The target is a DUF2188 domain-containing protein from Caulobacteraceae: MVQIISVEPFAHGWAVRQAAVDNPEIFTSGAKAEDAALRLGARLAQAGGATEIRIYLRDGTLGGRFLCPAVEALEA

The starting design is an 85-residue minibinder: SSPVRMSKDVREENGRITIEVTIRAGGKEYILEASAPLDENGKPSEEALEFMRRLLELARRLFDDLEAERERARAARREFEERNQ

In silico complex, binder last:
Amino acid sequence: MVQIISVEPFAHGWAVRQAAVDNPEIFTSGAKAEDAALRLGARLAQAGGATEIRIYLRDGTLGGRFLCPAVEALEA
Amino acid sequence: SSPVRMSKDVREENGRITIEVTIRAGGKEYILEASAPLDENGKPSEEALEFMRRLLELARRLFDDLEAERERARAARREFEERNQ
């Protein structure tokens, strides 16, 4: 199961949206929104499986993706 | 355990530039990808360039964080083994 976190333009700031949470967290800084999304994504990938973070640009287009796949630890 | 590894791939194809950074740590593979169209002069927009710069900074930070966590786990394992041998 792949979990999605999105960083999207919202009014004069940025929203970090998580599929399991109805209310997005709002930031005035895109860099802070990105950092929060990455930290959240890392935590979700550890606990709940693969996570994809989608970062949108101010014009609404997708600028990039950060993929944190859940992969079982390889034997040493 | 294996050290954290990072690789970078930059491609220009079909009027687009793509940067893909892969980080491997502890049996996990993290992929950070940015892609943007190139204008008629072969340049991405300033916004896309700025995002790509941030992507590289984040990849470095992620690499450092994962390596720090690996080192902490190794140190904890040594302490446990010394006290419980």

The site spans a target strand from Gly63 to Cys68, nearby loops, and a helix face running from Ala31 to Gln46. All structures and outcomes here are model predictions, untested by experiment. The model cannot place the starting design reliably. Each new design makes swaps in the best binder so far, called the incumbent.

What does K28L+L49R do to the starting design?

Result: Predicted affinity is far higher, and this becomes the incumbent. The binder now docks, with Leu28 on its third strand against target Pro69 and Val71, a nonpolar patch that plausibly suits leucine better than lysine. Arg49, on the binder's helix, has no lasting partner, but neither swap is tested alone.

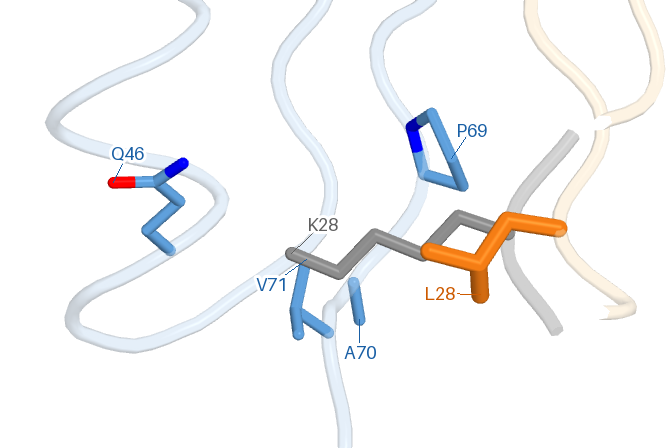
K28L near target Pro69 and Val71, with the old side chain gray, the new one orange and target residues blue. Throughout, dashed lines are the polar contacts of just the one model drawn; some don't hold up in repeat predictions, and the text doesn't count them.

How does L32F+F51H+L58Y fare?

Result: Computed binding goes down sharply. Binder positions 32 and 58 still touch target Phe66, and Tyr58 adds target Leu38. On the binder's helix, His51 hydrogen-bonds to target Glu34 and the Gly63 backbone but loses Phe51's contacts with target Leu57 and Gly64. Polar bonds may be poor compensation for that packing.

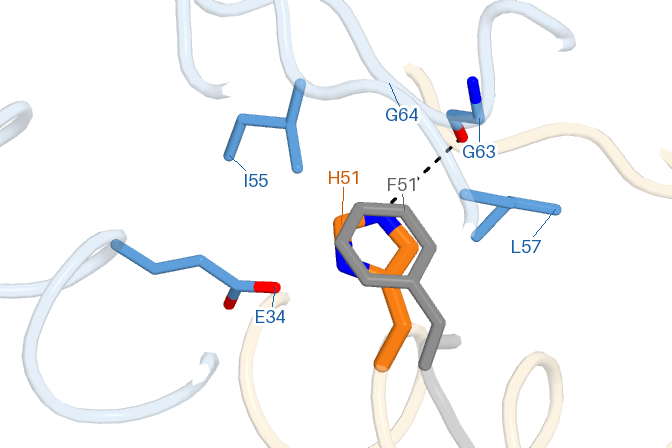
F51H among target Glu34, Ile55, Leu57, Gly63 and Gly64.

What about L56P, within the binder's helix?

Result: The swap is predicted to stabilize the complex and is carried forward. Neither residue holds a target contact, but binder Leu62, Asp65 and Leu66 now reach target Cys68, Arg39 and Ala42, while some packing against target Val71, Leu67 and Glu34 is lost. Proline often bends helices, so it may reposition this one.

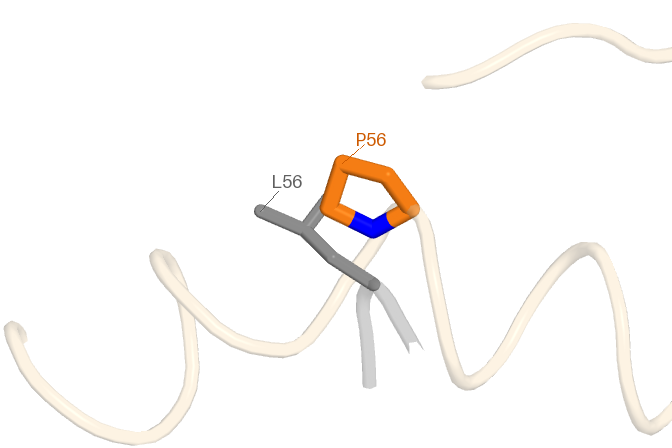
L56P, with no target residue close enough to draw.

Does A48L+E69Q, also in the helix, change the picture?

Result: The design is much less likely to bind, by the model, which finds no dependable placement. Binder Ala48 only grazes target Leu57 in the incumbent, while Glu69 rests against target Ala42, Arg43 and Gln46. Crowding by leucine or loss of the charge could contribute.

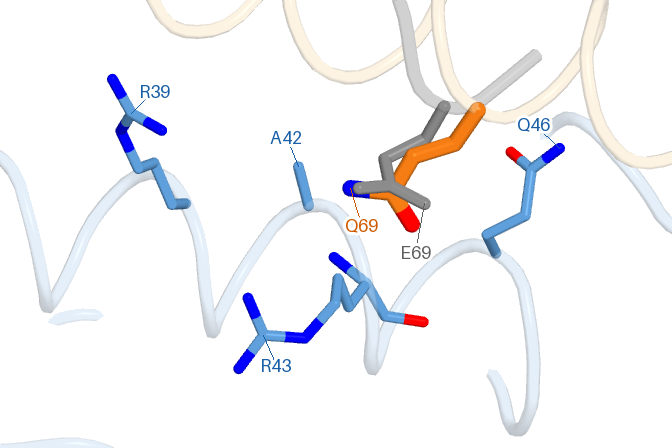
E69Q beside target Arg39, Ala42, Arg43 and Gln46.

What follows from reversing two helix charges with R54E+E69K?

Result: The modelled interaction gets far weaker, and docking becomes uncertain. Binder Arg54's salt bridge to target Glu34 is removed, and lysine replaces an acid beside target Arg43. Either site could now be repulsive.

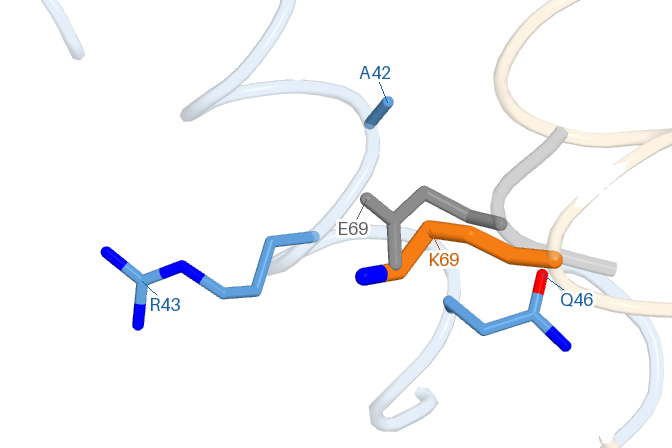
E69K with target Ala42, Arg43 and Gln46.

How do the small polar side chains of F51S+L58T perform?

Result: Predicted affinity is much lower, with no settled binding mode. In the incumbent both positions touch target Phe66, and binder Phe51 also covers target Ile55, Leu57, Gly63 and Gly64. Serine and threonine probably bury too little of this surface.

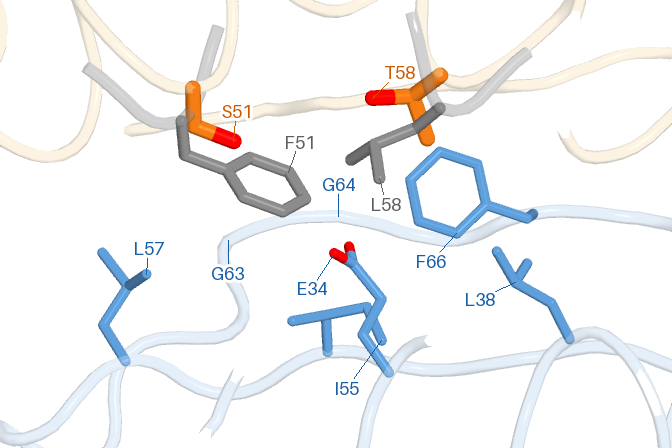
F51S+L58T near target Leu38, Ile55, Leu57 and Phe66.

And if L58K+D65R adds positive charge to the helix?

Result: Computed binding is about unchanged, so the incumbent stays. Binder Lys58 keeps contact with target Phe66 and pairs with target Glu34, which loses its bridge to binder Arg54. Binder Arg65 bridges to target Asp35 but, like the aspartate before it, lies against positive target Arg39. Gains and costs may cancel.

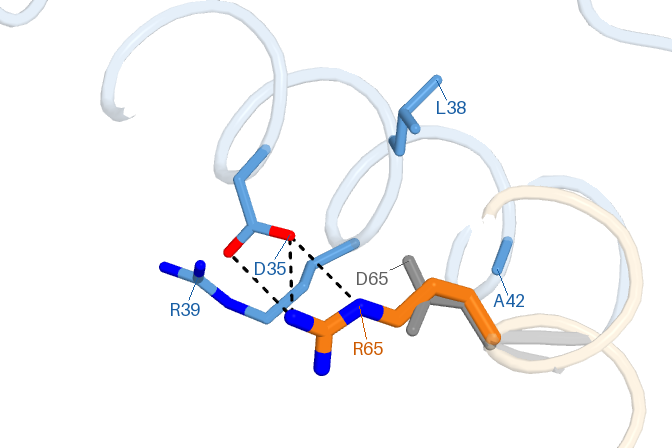
D65R among target Asp35, Leu38, Arg39 and Ala42.

Where does S35A+E47F+F51L lead?

Result: It is predicted to destabilize the complex greatly, leaving the binder's position unclear. Binder Ser35 bonds to target Gly63 through its backbone, which alanine could also do. Likelier culprits are the helix swaps: Glu47 lies along target Leu57 and hydrogen-bonds to the Arg58 backbone, and leucine offers less surface than binder Phe51.

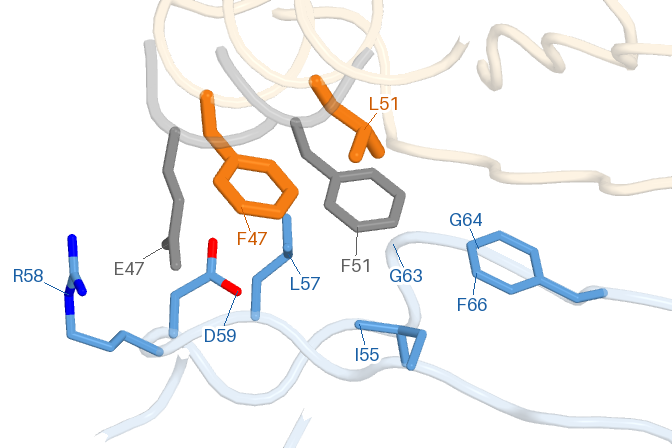
F51L+E47F laid onto the incumbent's pose, near target Ile55, Leu57, Arg58 and Phe66.

What do the rings of R54Y+L62W+E69H bring to the helix?

Result: Computed binding goes far down, and no reliable complex emerges. Tyrosine cannot keep the salt bridge to target Glu34, tryptophan may overfill binder Leu62's space by target Leu38 and Cys68, and histidine removes the acid near target Arg43. Their effects cannot be separated.

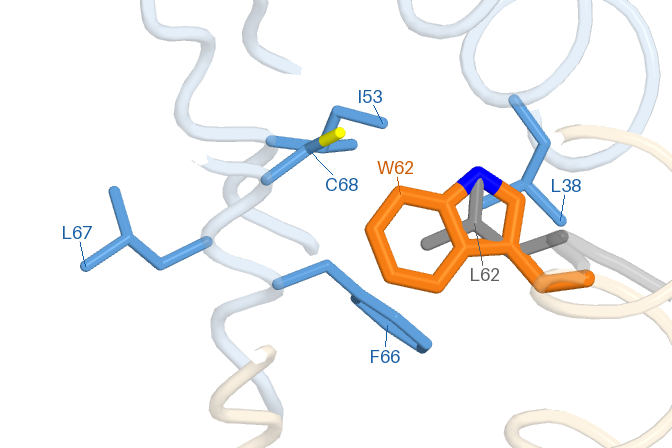
L62W beside target Leu38, Ile53, Phe66 and Cys68.

What does E69Q do alone?

Result: Predicted affinity is lower. Glutamine touches target Ala42, Arg43 and Gln46 just as glutamate does, so lost attraction to Arg43 may matter in this arrangement. The drop is milder than with A48L+E69Q, suggesting that A48L adds a cost there.

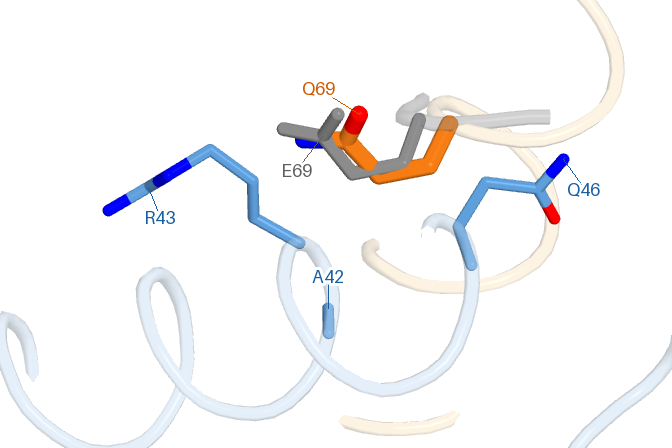
E69Q next to target Ala42, Arg43 and Gln46.

How does the complex respond to I31T+L66P+E69F?

Result: The modelled interaction gets much weaker. Position 31 on the binder's strand keeps its backbone bond to target Leu67. In the helix, Pro66 lets go of target Ala42, and Phe69 retains only target Gln46, so this stretch may be pulling away.

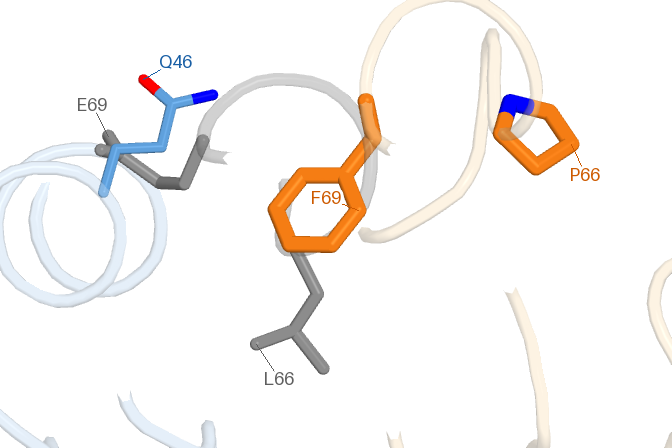
E69F+L66P near target Gln46, with the old binder laid onto the new pose.

What happens with Y30I+L32V+F51N?

Result: By the model, binding is far less likely. Binder position 30 shifts from target Pro69 to Cys68, while Val32 still meets target Phe66. Asn51 hydrogen-bonds to the target Gly63 backbone but gives up target Ile55, Gly64 and Phe66, and binder Ser35 loses its backbone bond. Losing the phenyl ring is again a plausible cause.

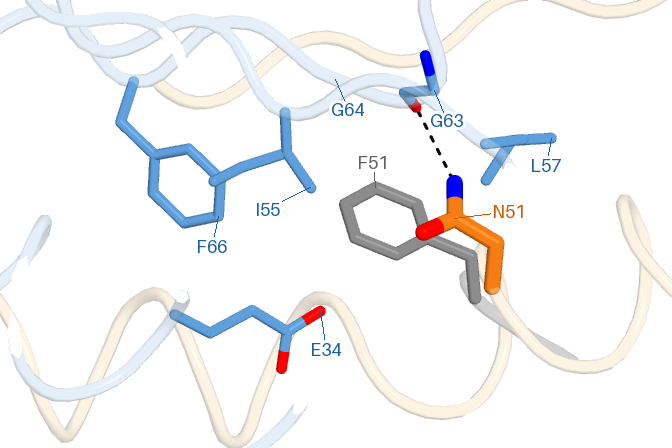
F51N among target Ile55, Leu57, Gly63 and Phe66.

How does the helix pair P56A+E69F compare?

Result: Predicted affinity is far lower, and the model cannot settle on a placement. Alanine may undo the shape that binder Pro56 gives the helix, while phenylalanine may suit target Arg43 and Gln46 less well than glutamate.

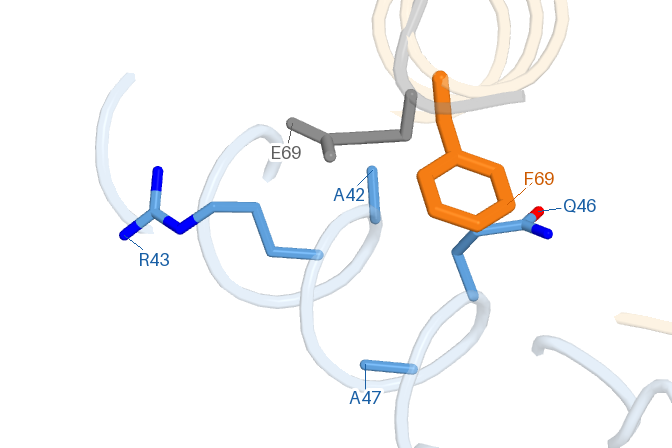
E69F laid onto the incumbent's pose, near target Ala42, Arg43, Gln46 and Ala47.

What is the effect of E33Y+E47W+L58K?

Result: Computed binding drops steeply, and docking is unreliable. The swaps remove the strand's Glu33, which forms a salt bridge with target Arg65, and put a bulky ring by the target's Arg58 loop. L58K is tolerated alongside D65R, which casts suspicion on the other two.

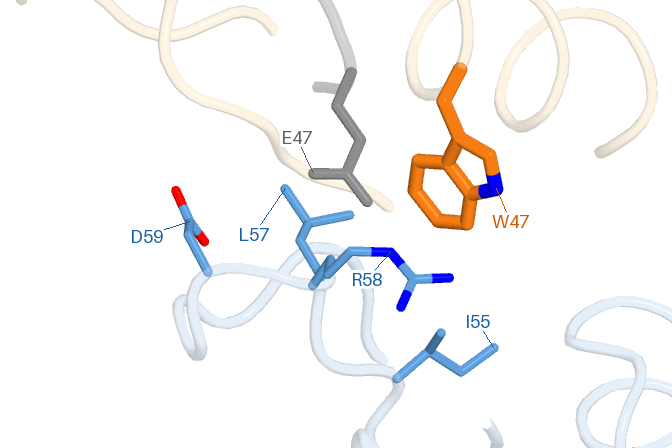
E47W with target Ile55, Leu57, Arg58 and Asp59.

What if E57P puts a second proline beside binder Pro56?

Result: The modelled interaction gets weaker. Neither residue steadily touches the target, so contacts do not explain the loss.

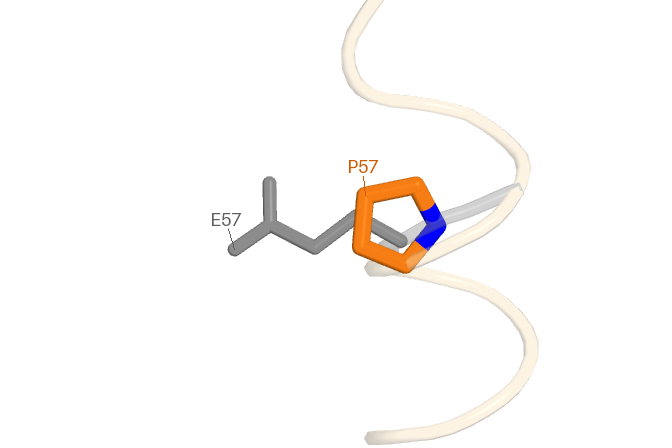
E57P, with no target residue within drawing range.

How does K43E+E57P+E69Q turn out?

Result: Predicted affinity is higher, making this the incumbent. Binder positions 43, in a loop, and 57 have no lasting target contact, while Gln69 trades packing for a hydrogen bond to target Gln46. Binder Ile31, Phe51 and Arg54 gain contacts with target Leu67, Glu34 and Ala31, as some packing on target Cys68, Arg39 and Ala42 is lost. Because E57P and E69Q each hurt alone, the gain presumably comes from K43E or from the combination.

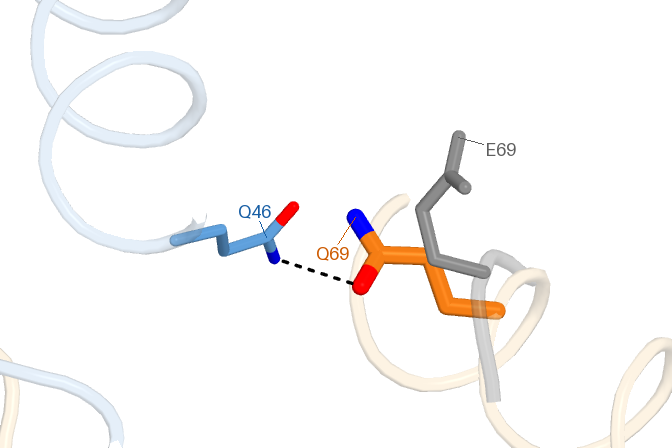
E69Q beside target Gln46, with the old binder laid onto the new pose.

What does E33T+S35T do on the binder's strand?

Result: It is predicted to destabilize the complex severely. Backbone bonds to target Arg65 and Gly63 survive, but binder Thr33 replaces the salt bridge with a hydrogen bond to the Arg65 backbone. The missing charge pair is a likely cause, though S35T may contribute.

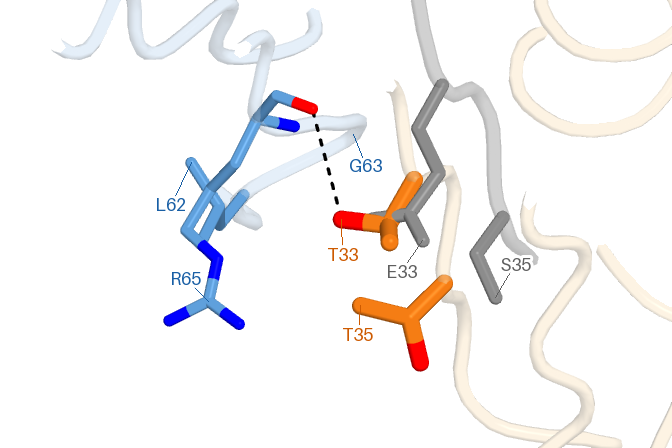
E33T+S35T along target Leu62, Gly63 and Arg65.

The best design carries K28L+K43E+L49R+L56P+E57P+E69Q, and its predicted affinity is far higher than the start's: SSPVRMSKDVREENGRITIEVTIRAGGLEYILEASAPLDENGEPSEEAREFMRRLPPLARRLFDDLEAQRERARAARREFEERNQ

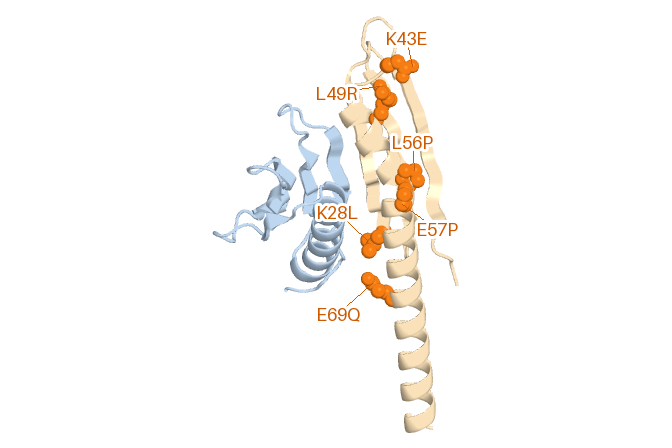
The final complex, with the target pale blue, the binder pale orange and side chains that differ from the start as orange spheres.

Against this target, the predictions favor a binder strand whose positions 31, 33 and 35 pair with the backbone of target Leu67, Arg65 and Gly63. They favor hydrophobic cover around it: binder Leu28 and Tyr30 at target Pro69; binder Leu32, Leu55 and Leu58 at target Phe66; binder Leu62 at target Leu38; and the binder's Phe51 ring over target Ile55, Gly63 and Gly64.

Polar partners complete the modelled interface. Binder Glu33, Arg54, Arg61 and Asp65 form salt bridges with target Arg65, Glu34, Asp35 and Arg39, respectively, while binder Glu47 and Gln69 hydrogen-bond to the target's Arg58 backbone and Gln46.

The predictions disfavor designs that replace binder Phe51 or Glu33, or put aromatic rings at binder positions 47, 62 or 69, although that evidence comes from combined swaps. They also favor keeping binder Pro56, despite its lack of a target partner, and judging swaps at positions 57 and 69 in combination as well as alone.